Designing an antibody Fv against the Fyn SH2 domain

An arginine sits in a loop of the human Fyn kinase SH2 domain, where both chains of the starting antibody Fv meet it. All structures and binding outcomes here are computed, and none has been measured.

Target: WYFGKLGRKDAERQLLSFGNPRGTFLIRESETTKGAYSLSIRDWDDMKGDHVKHYKIRKLDNGGYYITTRAQFETLQQLVQHYSERAAGLCCRLVVPC

Starting Fv: VH: QVQLQQPGTDLVKPGASVKLSCKASGYSSTFRFTHWVKQRPGQGLEWIGNIFHLTGYINQNEKFKNKATLTVDKSSSTAYMHLSSLTSEDSAVYYCAIDVNDKNYWGQGTTLTVSS VL: DIVMTQSQKFMSTSVGDRVSVTCKASQNDLDFVAWYQQKPGQSPKALIYSISNRDSGVPDRFTGSGSGTDFTLTISDVQSEDLTEYFCEQHESDVHTFGGGTKLEIK

Folding the sequences together gives this model.
């Protein structure tokens, strides 16, 4: 699921490709913040149709990650596991890597 | 059971400083934020800032930049808030709170009275 | 800072009614909005996190909803213990903010 230096627009193109279900996701480097990541998820709803939602993954000094202060993770793998089990406020669960 | 322990009251004079404490029990990990919230009598809730226990990393409301200083003691699971140059405007209940795995816990609050 | 506005400071309701407390954000498309209940002399209690997720132990009569700038806490079948104060909060940004609060009173 890690795509490195993939840009925001390129992530959207890949996630919106034919055959990717709702909850297809990737993690990429943040374009705007050094040492931070972005989580990009393909979603669909009646109002927006097919779209991609982007969340900033903040990195703490000494190696922690979080999207909101409601939950913190030692690794990106733990973050992915948590949000694969439940959306917990994300637009949908993480279902399948891109 | 996770609990946050705060002193019940503190009485201080204008111009003094005070250091408020918030000790966690029933949860020993430093992998958490502690939040501080102010509530003046009859008023709403005002978020002061938070601190990550492991690293001391701080996010803070700009309004409190020169009023409140947040610190942690990792060995005791205790967060501290130092309030300086106290005035009557600082008389309030001060809460601490933490979030762990989408669960939210609050201390009982410290009632600070700044009086001559 | 993201400003959270609860335009009604007081609302009157009766036991058994359905009531909705509203909160408007100064920034669009928030995902991380919470609701807190506070009874007199007590610390706040979390009800809802991330718009619609009920915190553990919170009765089913409390529901959160909303999108964009508009968020709602709905209480169905209001109980006497629900006649207290409610705050919305955003934790979208690094700097968190609360709404000004809404007190539910007996009609």
């Amino acid at each position: 699921w890690y795509f490195g230096k993939l840009g925001r627009k390129d992530a959207e193109r890949q996630l919106l490709s034919f055959g990717n279900p709702r909850g297809t996701f990737l993690i990429r480097e943040s374009e705007t913040t050094k040492g931070a990541y972005s989580l990009s998820i393909r979603d669909w709803d009646d109002m927006k149709g097919d779209h991609v939602k982007h969340y900033k993954i903040r990195k703490l000094d000494n190696g922690g990650y979080y999207i909101t202060t409601r939950a913190q993770f030692e690794t990106l793998q733990q973050l992915v596991q948590h949000y694969s089990e439940r959306a917990a406020g994300l637009c949908c669960r993480l279902v399948v890597p891109c | 059971q996770v609990q946050l322990q705060q002193p019940g009251t503190d009485l201080v004079k204008p111009g003094a400083s005070v250091k408020l404490s918030c000790k966690a029990s029933g949860y020993s990990s430093t992998f958490r934020f502690t939040h501080w919230v102010k509530q003046r009598p009859g008023q709403g809730l005002e978020w002061i800032g938070n601190i990550f226990h492991l690293t001391g990393y701080i996010n803070q409301n700009e309004k409190f930049k020169n009023k409140a200083t947040l610190t942690v003691d990792k060995s005791s699971s205790t967060a501290y808030m130092h309030l300086s140059s106290l005035t009557s405007e600082d008389s309030a209940v001060y809460y601490c709170a933490i979030d762990v795995n989408d669960k939210n816990y609050w201390g009982q609050g410290t009632t600070l009275t700044v009086s001559s | 800072d993201i400003v959270m506005t609860q335009s009604q400071k007081f609302m009157s309701t009766s036991v058994g009614d359905r009531v909705s407390v509203t909160c408007k954000a100064s920034q669009n498309d928030l995902d991380f909005v919470a609701w807190y209940q506070q009874k007199p002399g007590q610390s706040p209690k979390a009800l809802i996190y991330s718009i619609s997720n009920r915190d553990s132990g919170v009765p089913d009569r409390f529901t959160g909803s909303g999108s964009g700038t508009d968020f709602t806490l709905t209480i169905s079948d209001v109980q006497s213990e629900d006649l207290t104060e409610y705050f919305c909060e955003q934790h979208e940004s690094d700097v968190h903010t609360f709404g000004g609060g809404t007190k539910l009173e007996i009609k």

Numbering is sequential along each chain. Antibody residues are marked heavy or light, and each candidate is compared with the parent sequence, the best design so far.

What does heavy V100E/D102E do? In CDR-H3, heavy V100 grazes the target's arginine, R70, while heavy D102 hydrogen-bonds to the R70 backbone and to target H82.

Result: The prediction is about level, so the parent sequence stays. Heavy E102 keeps those bonds and adds packing on target A71 and H82, to no evident benefit. Heavy E100 remains peripheral.

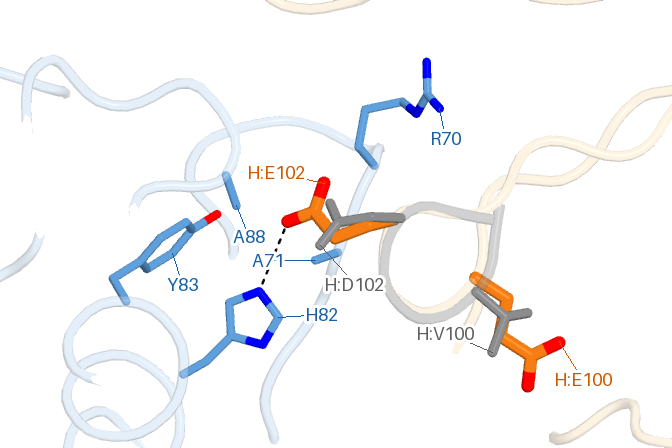
Heavy V100E/D102E near target R70, A71 and H82, with old side chains gray, new ones orange and target residues blue. Throughout, dashed lines are the polar contacts of just the one model drawn; some don't hold up in repeat predictions, and the text doesn't count them.

How does heavy F31W with light Y49W fare? Heavy F31 lies against target G64, Q72, F73 and E74, and light Y49, a framework residue, against target R70 and A88.

Result: This candidate comes out ahead in the prediction and becomes the parent sequence. The tryptophans keep those partners except G64. Heavy H35 and T55 gain hydrogen bonds to target T69 and D61, respectively, while heavy D102 loses its bond to H82. Broader rings may cover the surface better, though neither mutation can be credited alone.

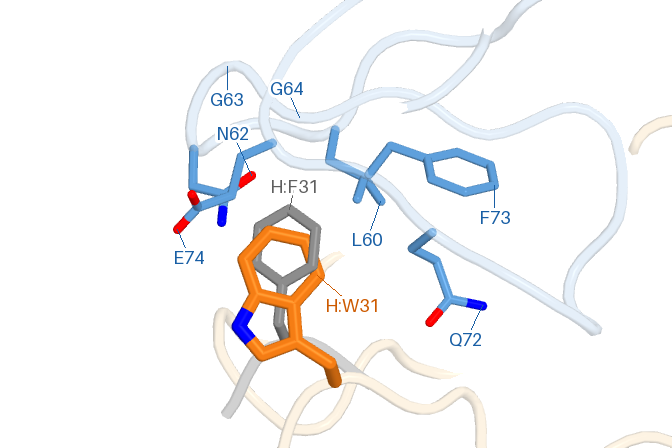
Heavy F31W beside target G64, Q72, F73 and E74.

What follows from heavy D102N with light S93F? Heavy D102 has a backbone hydrogen bond with target R70, and light S93 just brushes target R58.

Result: Binding is predicted to be weaker. Heavy N102 loses that bond, light F93 finds no new partner, and contacts with target T68 and T69 disappear elsewhere. A looser hold on this loop may be responsible.

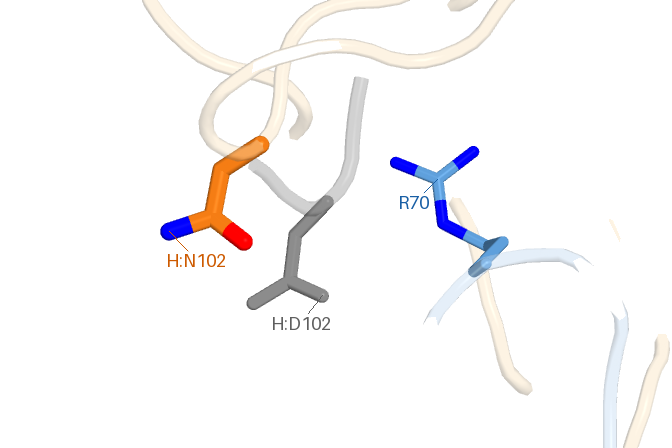
Heavy D102N beside target R70.

What about heavy F33Y with light D29W? Heavy F33 nestles among target L60, Y66, T69 and Q72, and light D29 forms a salt bridge with target K48.

Result: The candidate is far less likely to bind, by the model, which cannot place it confidently. The added hydroxyl may crowd a snug site, or exchanging an acid for a bulky ring may be costly.

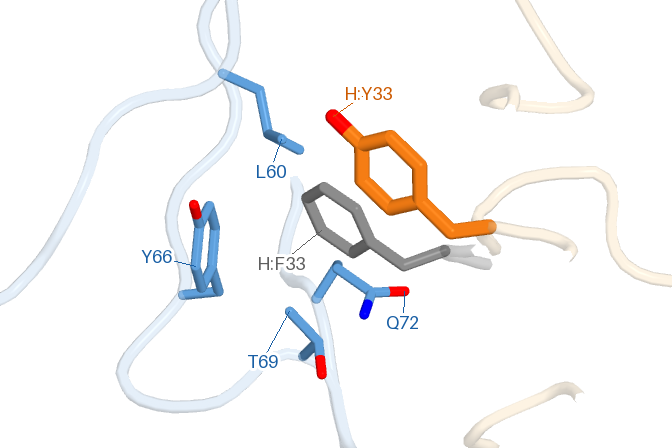
Heavy F33Y among target L60, Y66, T69 and Q72.

How does light D94W compare? This CDR-L3 aspartate rests against target R58 and forms a salt bridge with it.

Result: It falls behind in the prediction. Tryptophan still touches R58 but cannot pair with its charge, suggesting that packing does not replace the salt bridge here.

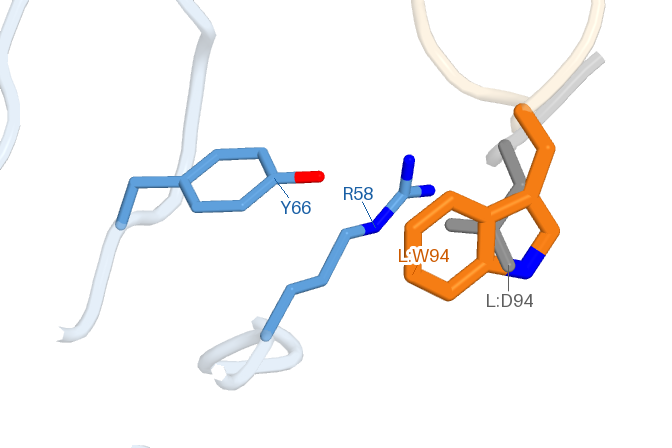
Light D94W near target R58 and Y66.

What happens with heavy T55K/D99W? Heavy T55 touches target D61 and N62, hydrogen-bonding to D61, and heavy D99 forms a salt bridge with target R70.

Result: The model predicts weaker binding. Heavy K55 reaches only N62, despite the acid nearby. Heavy W99 lies against R70, which loses its salt bridges to both heavy 99 and light D55. These combined polar losses may explain the decline.

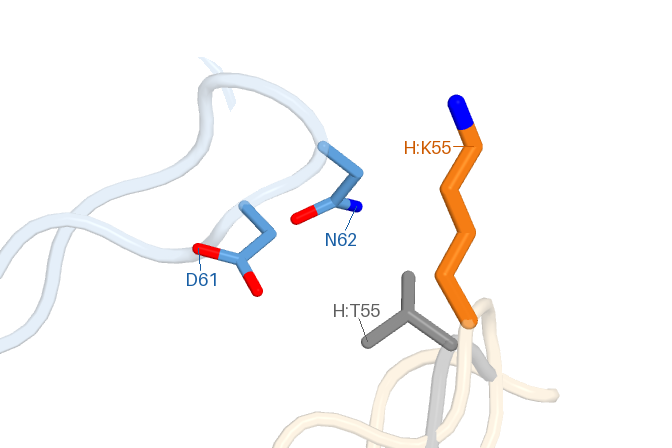
Heavy T55K beside target D61 and N62.

Where does heavy F52L with light S50R land? Heavy F52 contacts target L60 and Q72, and light S50 sits against target G89.

Result: It lands far behind in the prediction, with no reliable binding arrangement. Leucine may cover too little of L60, or arginine may be too large beside G89 and unwelcome at a site already rich in positive charge.

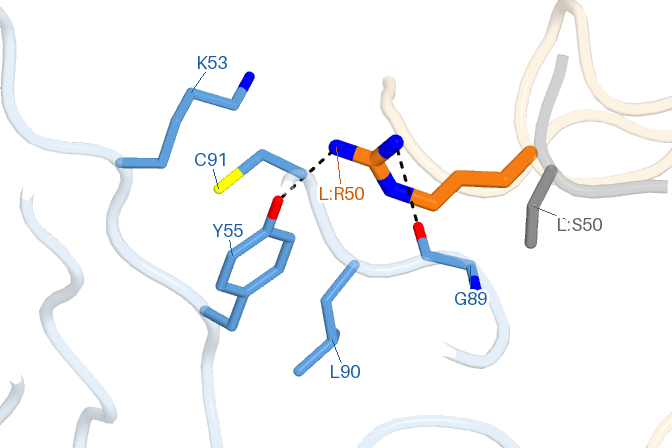
Light S50R near target K53, Y55, G89 and L90.

What is the effect of light H91D? The CDR-L3 histidine leans on target T68.

Result: The candidate is predicted to bind more tightly and is the new parent sequence. Light D91 makes no consistent target contact, and light D29 loses its bridge to target K48, so the contacts do not explain the gain. Added negative charge may suit this basic surface.

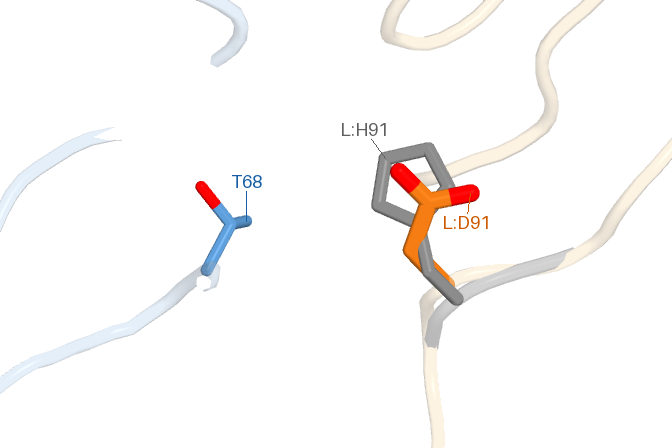
Light H91D beside target T68.

How does heavy R32Q with light S50I do? Heavy R32 scarcely reaches target Q72, and light S50 touches target G89.

Result: Binding is less likely, by the model. Heavy Q32 stays marginal, and light I50 adds contact with target T68. Heavy D99 trades its R70 salt bridge for a hydrogen bond to target T69, and heavy Y57 leaves target L60. The larger side chain at light 50 may nudge the interface out of place.

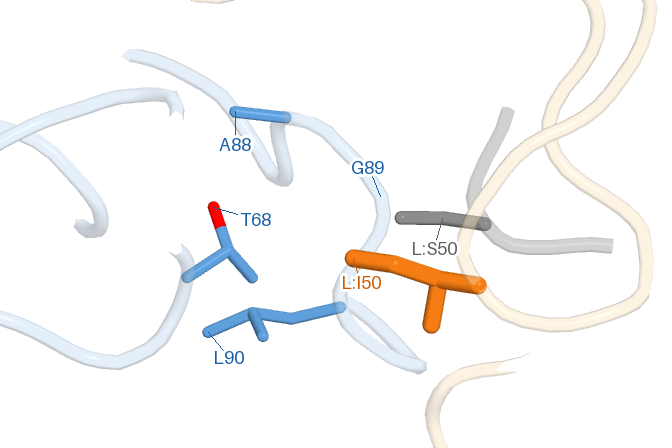
Light S50I near target T68, A88, G89 and L90.

What comes of heavy T55N/D102Y? Heavy T55 hydrogen-bonds to target D61 and touches N62, while heavy D102 has its backbone bond with target R70.

Result: This pair comes out ahead in the prediction and is carried into the parent sequence. Heavy N55 makes only glancing contact, but heavy Y102 packs against target R70, A71, H82 and A88 and hydrogen-bonds to H82. Light D29 also regains target K48. The tyrosine's ring and hydroxyl plausibly drive the gain, although it is not tested alone.

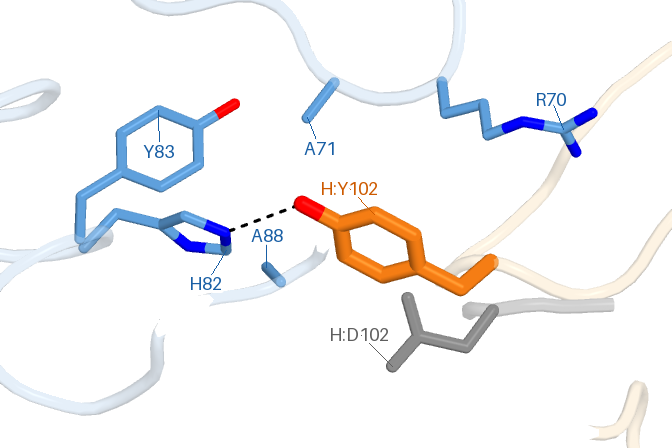
Heavy D102Y among target R70, A71, H82, Y83 and A88.

What does heavy D99N do? The aspartate lies against target R70 and pairs with its charge.

Result: Predicted binding is essentially unchanged, and the parent sequence stands. Asparagine keeps the packing and hydrogen-bonds to R70, so this charge appears dispensable, perhaps because light D91 offers another acid nearby.

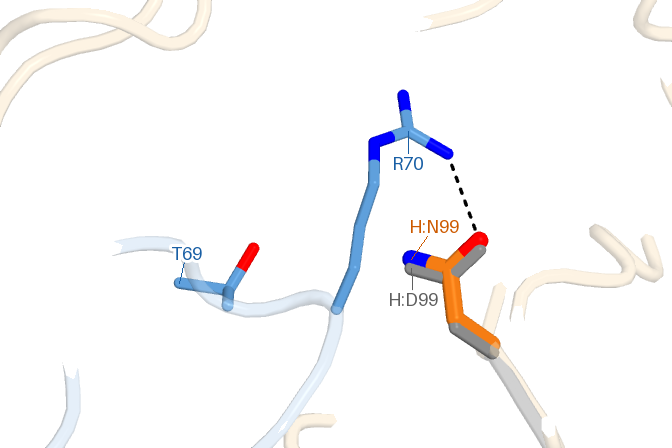
Heavy D99N beside target T69 and R70.

How does heavy R32N/F52H compare? Heavy R32 skims target Q72, and heavy F52 rests on target L60 and Q72.

Result: It is predicted to bind more weakly. Heavy N32 stays peripheral and heavy H52 retains only L60. Heavy W31 slips off target Q72 and F73, and heavy Y57 off target Y66. A smaller, more polar ring may support this aromatic cluster poorly, despite new hydrogen bonds elsewhere.

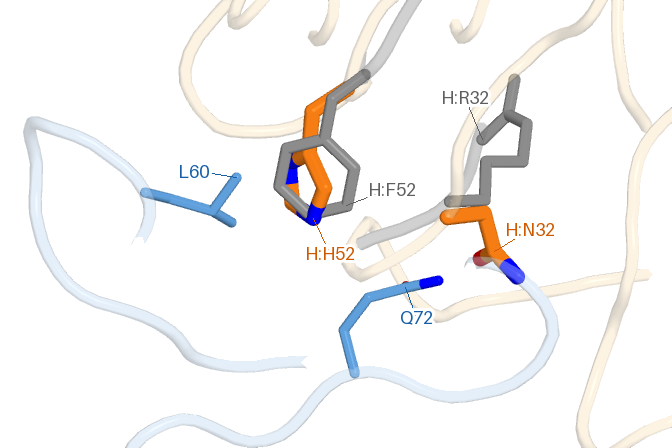
Heavy R32N/F52H near target L60 and Q72.

What about heavy D99Y with light D94E? These aspartates form salt bridges with target R70 and R58, respectively.

Result: The prediction is roughly even, and neither mutation is kept. Heavy Y99 packs against R70 without a bridge, while light E94 preserves the one to R58. This fits an acid mattering more at light 94 than at heavy 99.

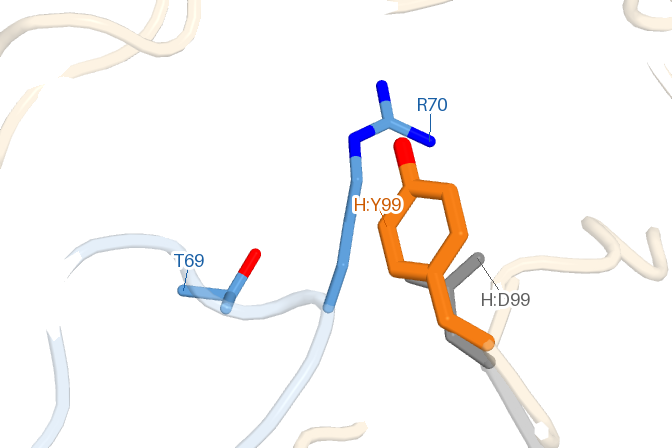
Heavy D99Y beside target T69 and R70.

What happens with heavy Y57F and light S93G? Heavy Y57 covers target L60 and Y66, and light S93 lies at the fringe of target R58.

Result: The model sees little difference, so the parent sequence remains. Heavy F57 keeps both partners and adds target D61, while light G93 stays marginal. The tyrosine's hydroxyl seems unnecessary.

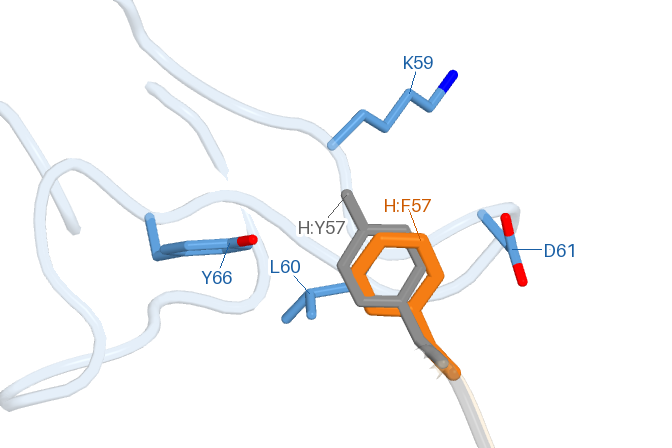
Heavy Y57F near target L60, D61 and Y66.

How does heavy Y57H with light W49Y fare? Heavy Y57 sits on target L60 and Y66, and light W49 on target R70 and A88.

Result: The candidate comes out behind in the prediction. Heavy H57 gains hydrogen bonds to target D61 but leaves Y66, and light Y49 loses A88. The new bonds apparently cannot offset the lost packing and the contacts that light D29 gives up elsewhere.

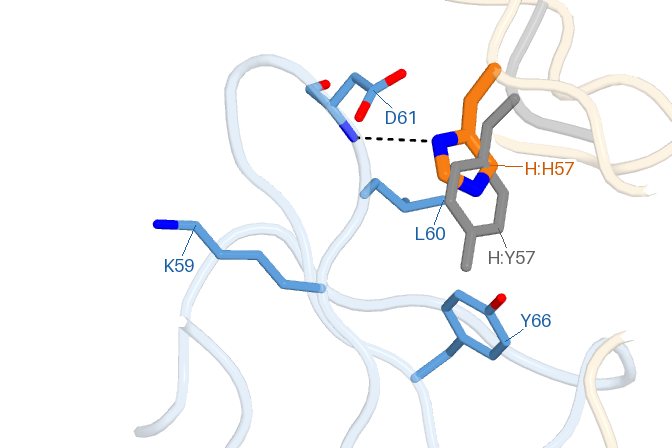
Heavy Y57H near target L60, D61 and Y66.

The best design overall carries heavy F31W/T55N/D102Y and light Y49W/H91D. It is predicted to bind far more tightly than the starting Fv, with a confidently modelled interface in which light D91 forms a salt bridge with target R70.

Final Fv: VH: QVQLQQPGTDLVKPGASVKLSCKASGYSSTWRFTHWVKQRPGQGLEWIGNIFHLNGYINQNEKFKNKATLTVDKSSSTAYMHLSSLTSEDSAVYYCAIDVNYKNYWGQGTTLTVSS VL: DIVMTQSQKFMSTSVGDRVSVTCKASQNDLDFVAWYQQKPGQSPKALIWSISNRDSGVPDRFTGSGSGTDFTLTISDVQSEDLTEYFCEQDESDVHTFGGGTKLEIK

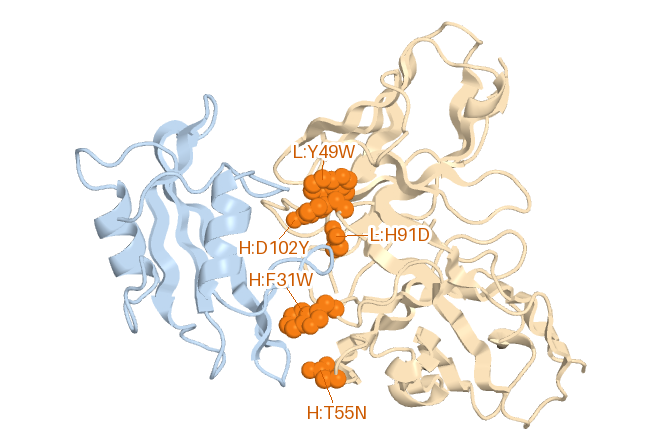
The final complex, with the target pale blue, the Fv pale orange and side chains that differ from the start as orange spheres.

The predictions favor aromatic rings at heavy 31, 33, 52 and 57, covering the target surface from L60 and Y66 to Q72, F73 and E74. Phenylalanine suits heavy 33 and 52, and either tyrosine or phenylalanine serves at heavy 57. Around target R70, they favor tryptophan at light 49, aspartate at light 91 and a tyrosine at heavy 102 that also reaches target H82, while heavy 99 tolerates some neutral replacements. An acid at light 94 should face target R58, and light D29 and D31 pair with target K48 and K53.

The clearest thing to avoid is losing the acid at light 94. With less certainty, since these mutations come in pairs, the predictions also disfavor enlarging light S50, replacing heavy F52 or Y57 with smaller or more polar side chains, and combining heavy F33Y with light D29W.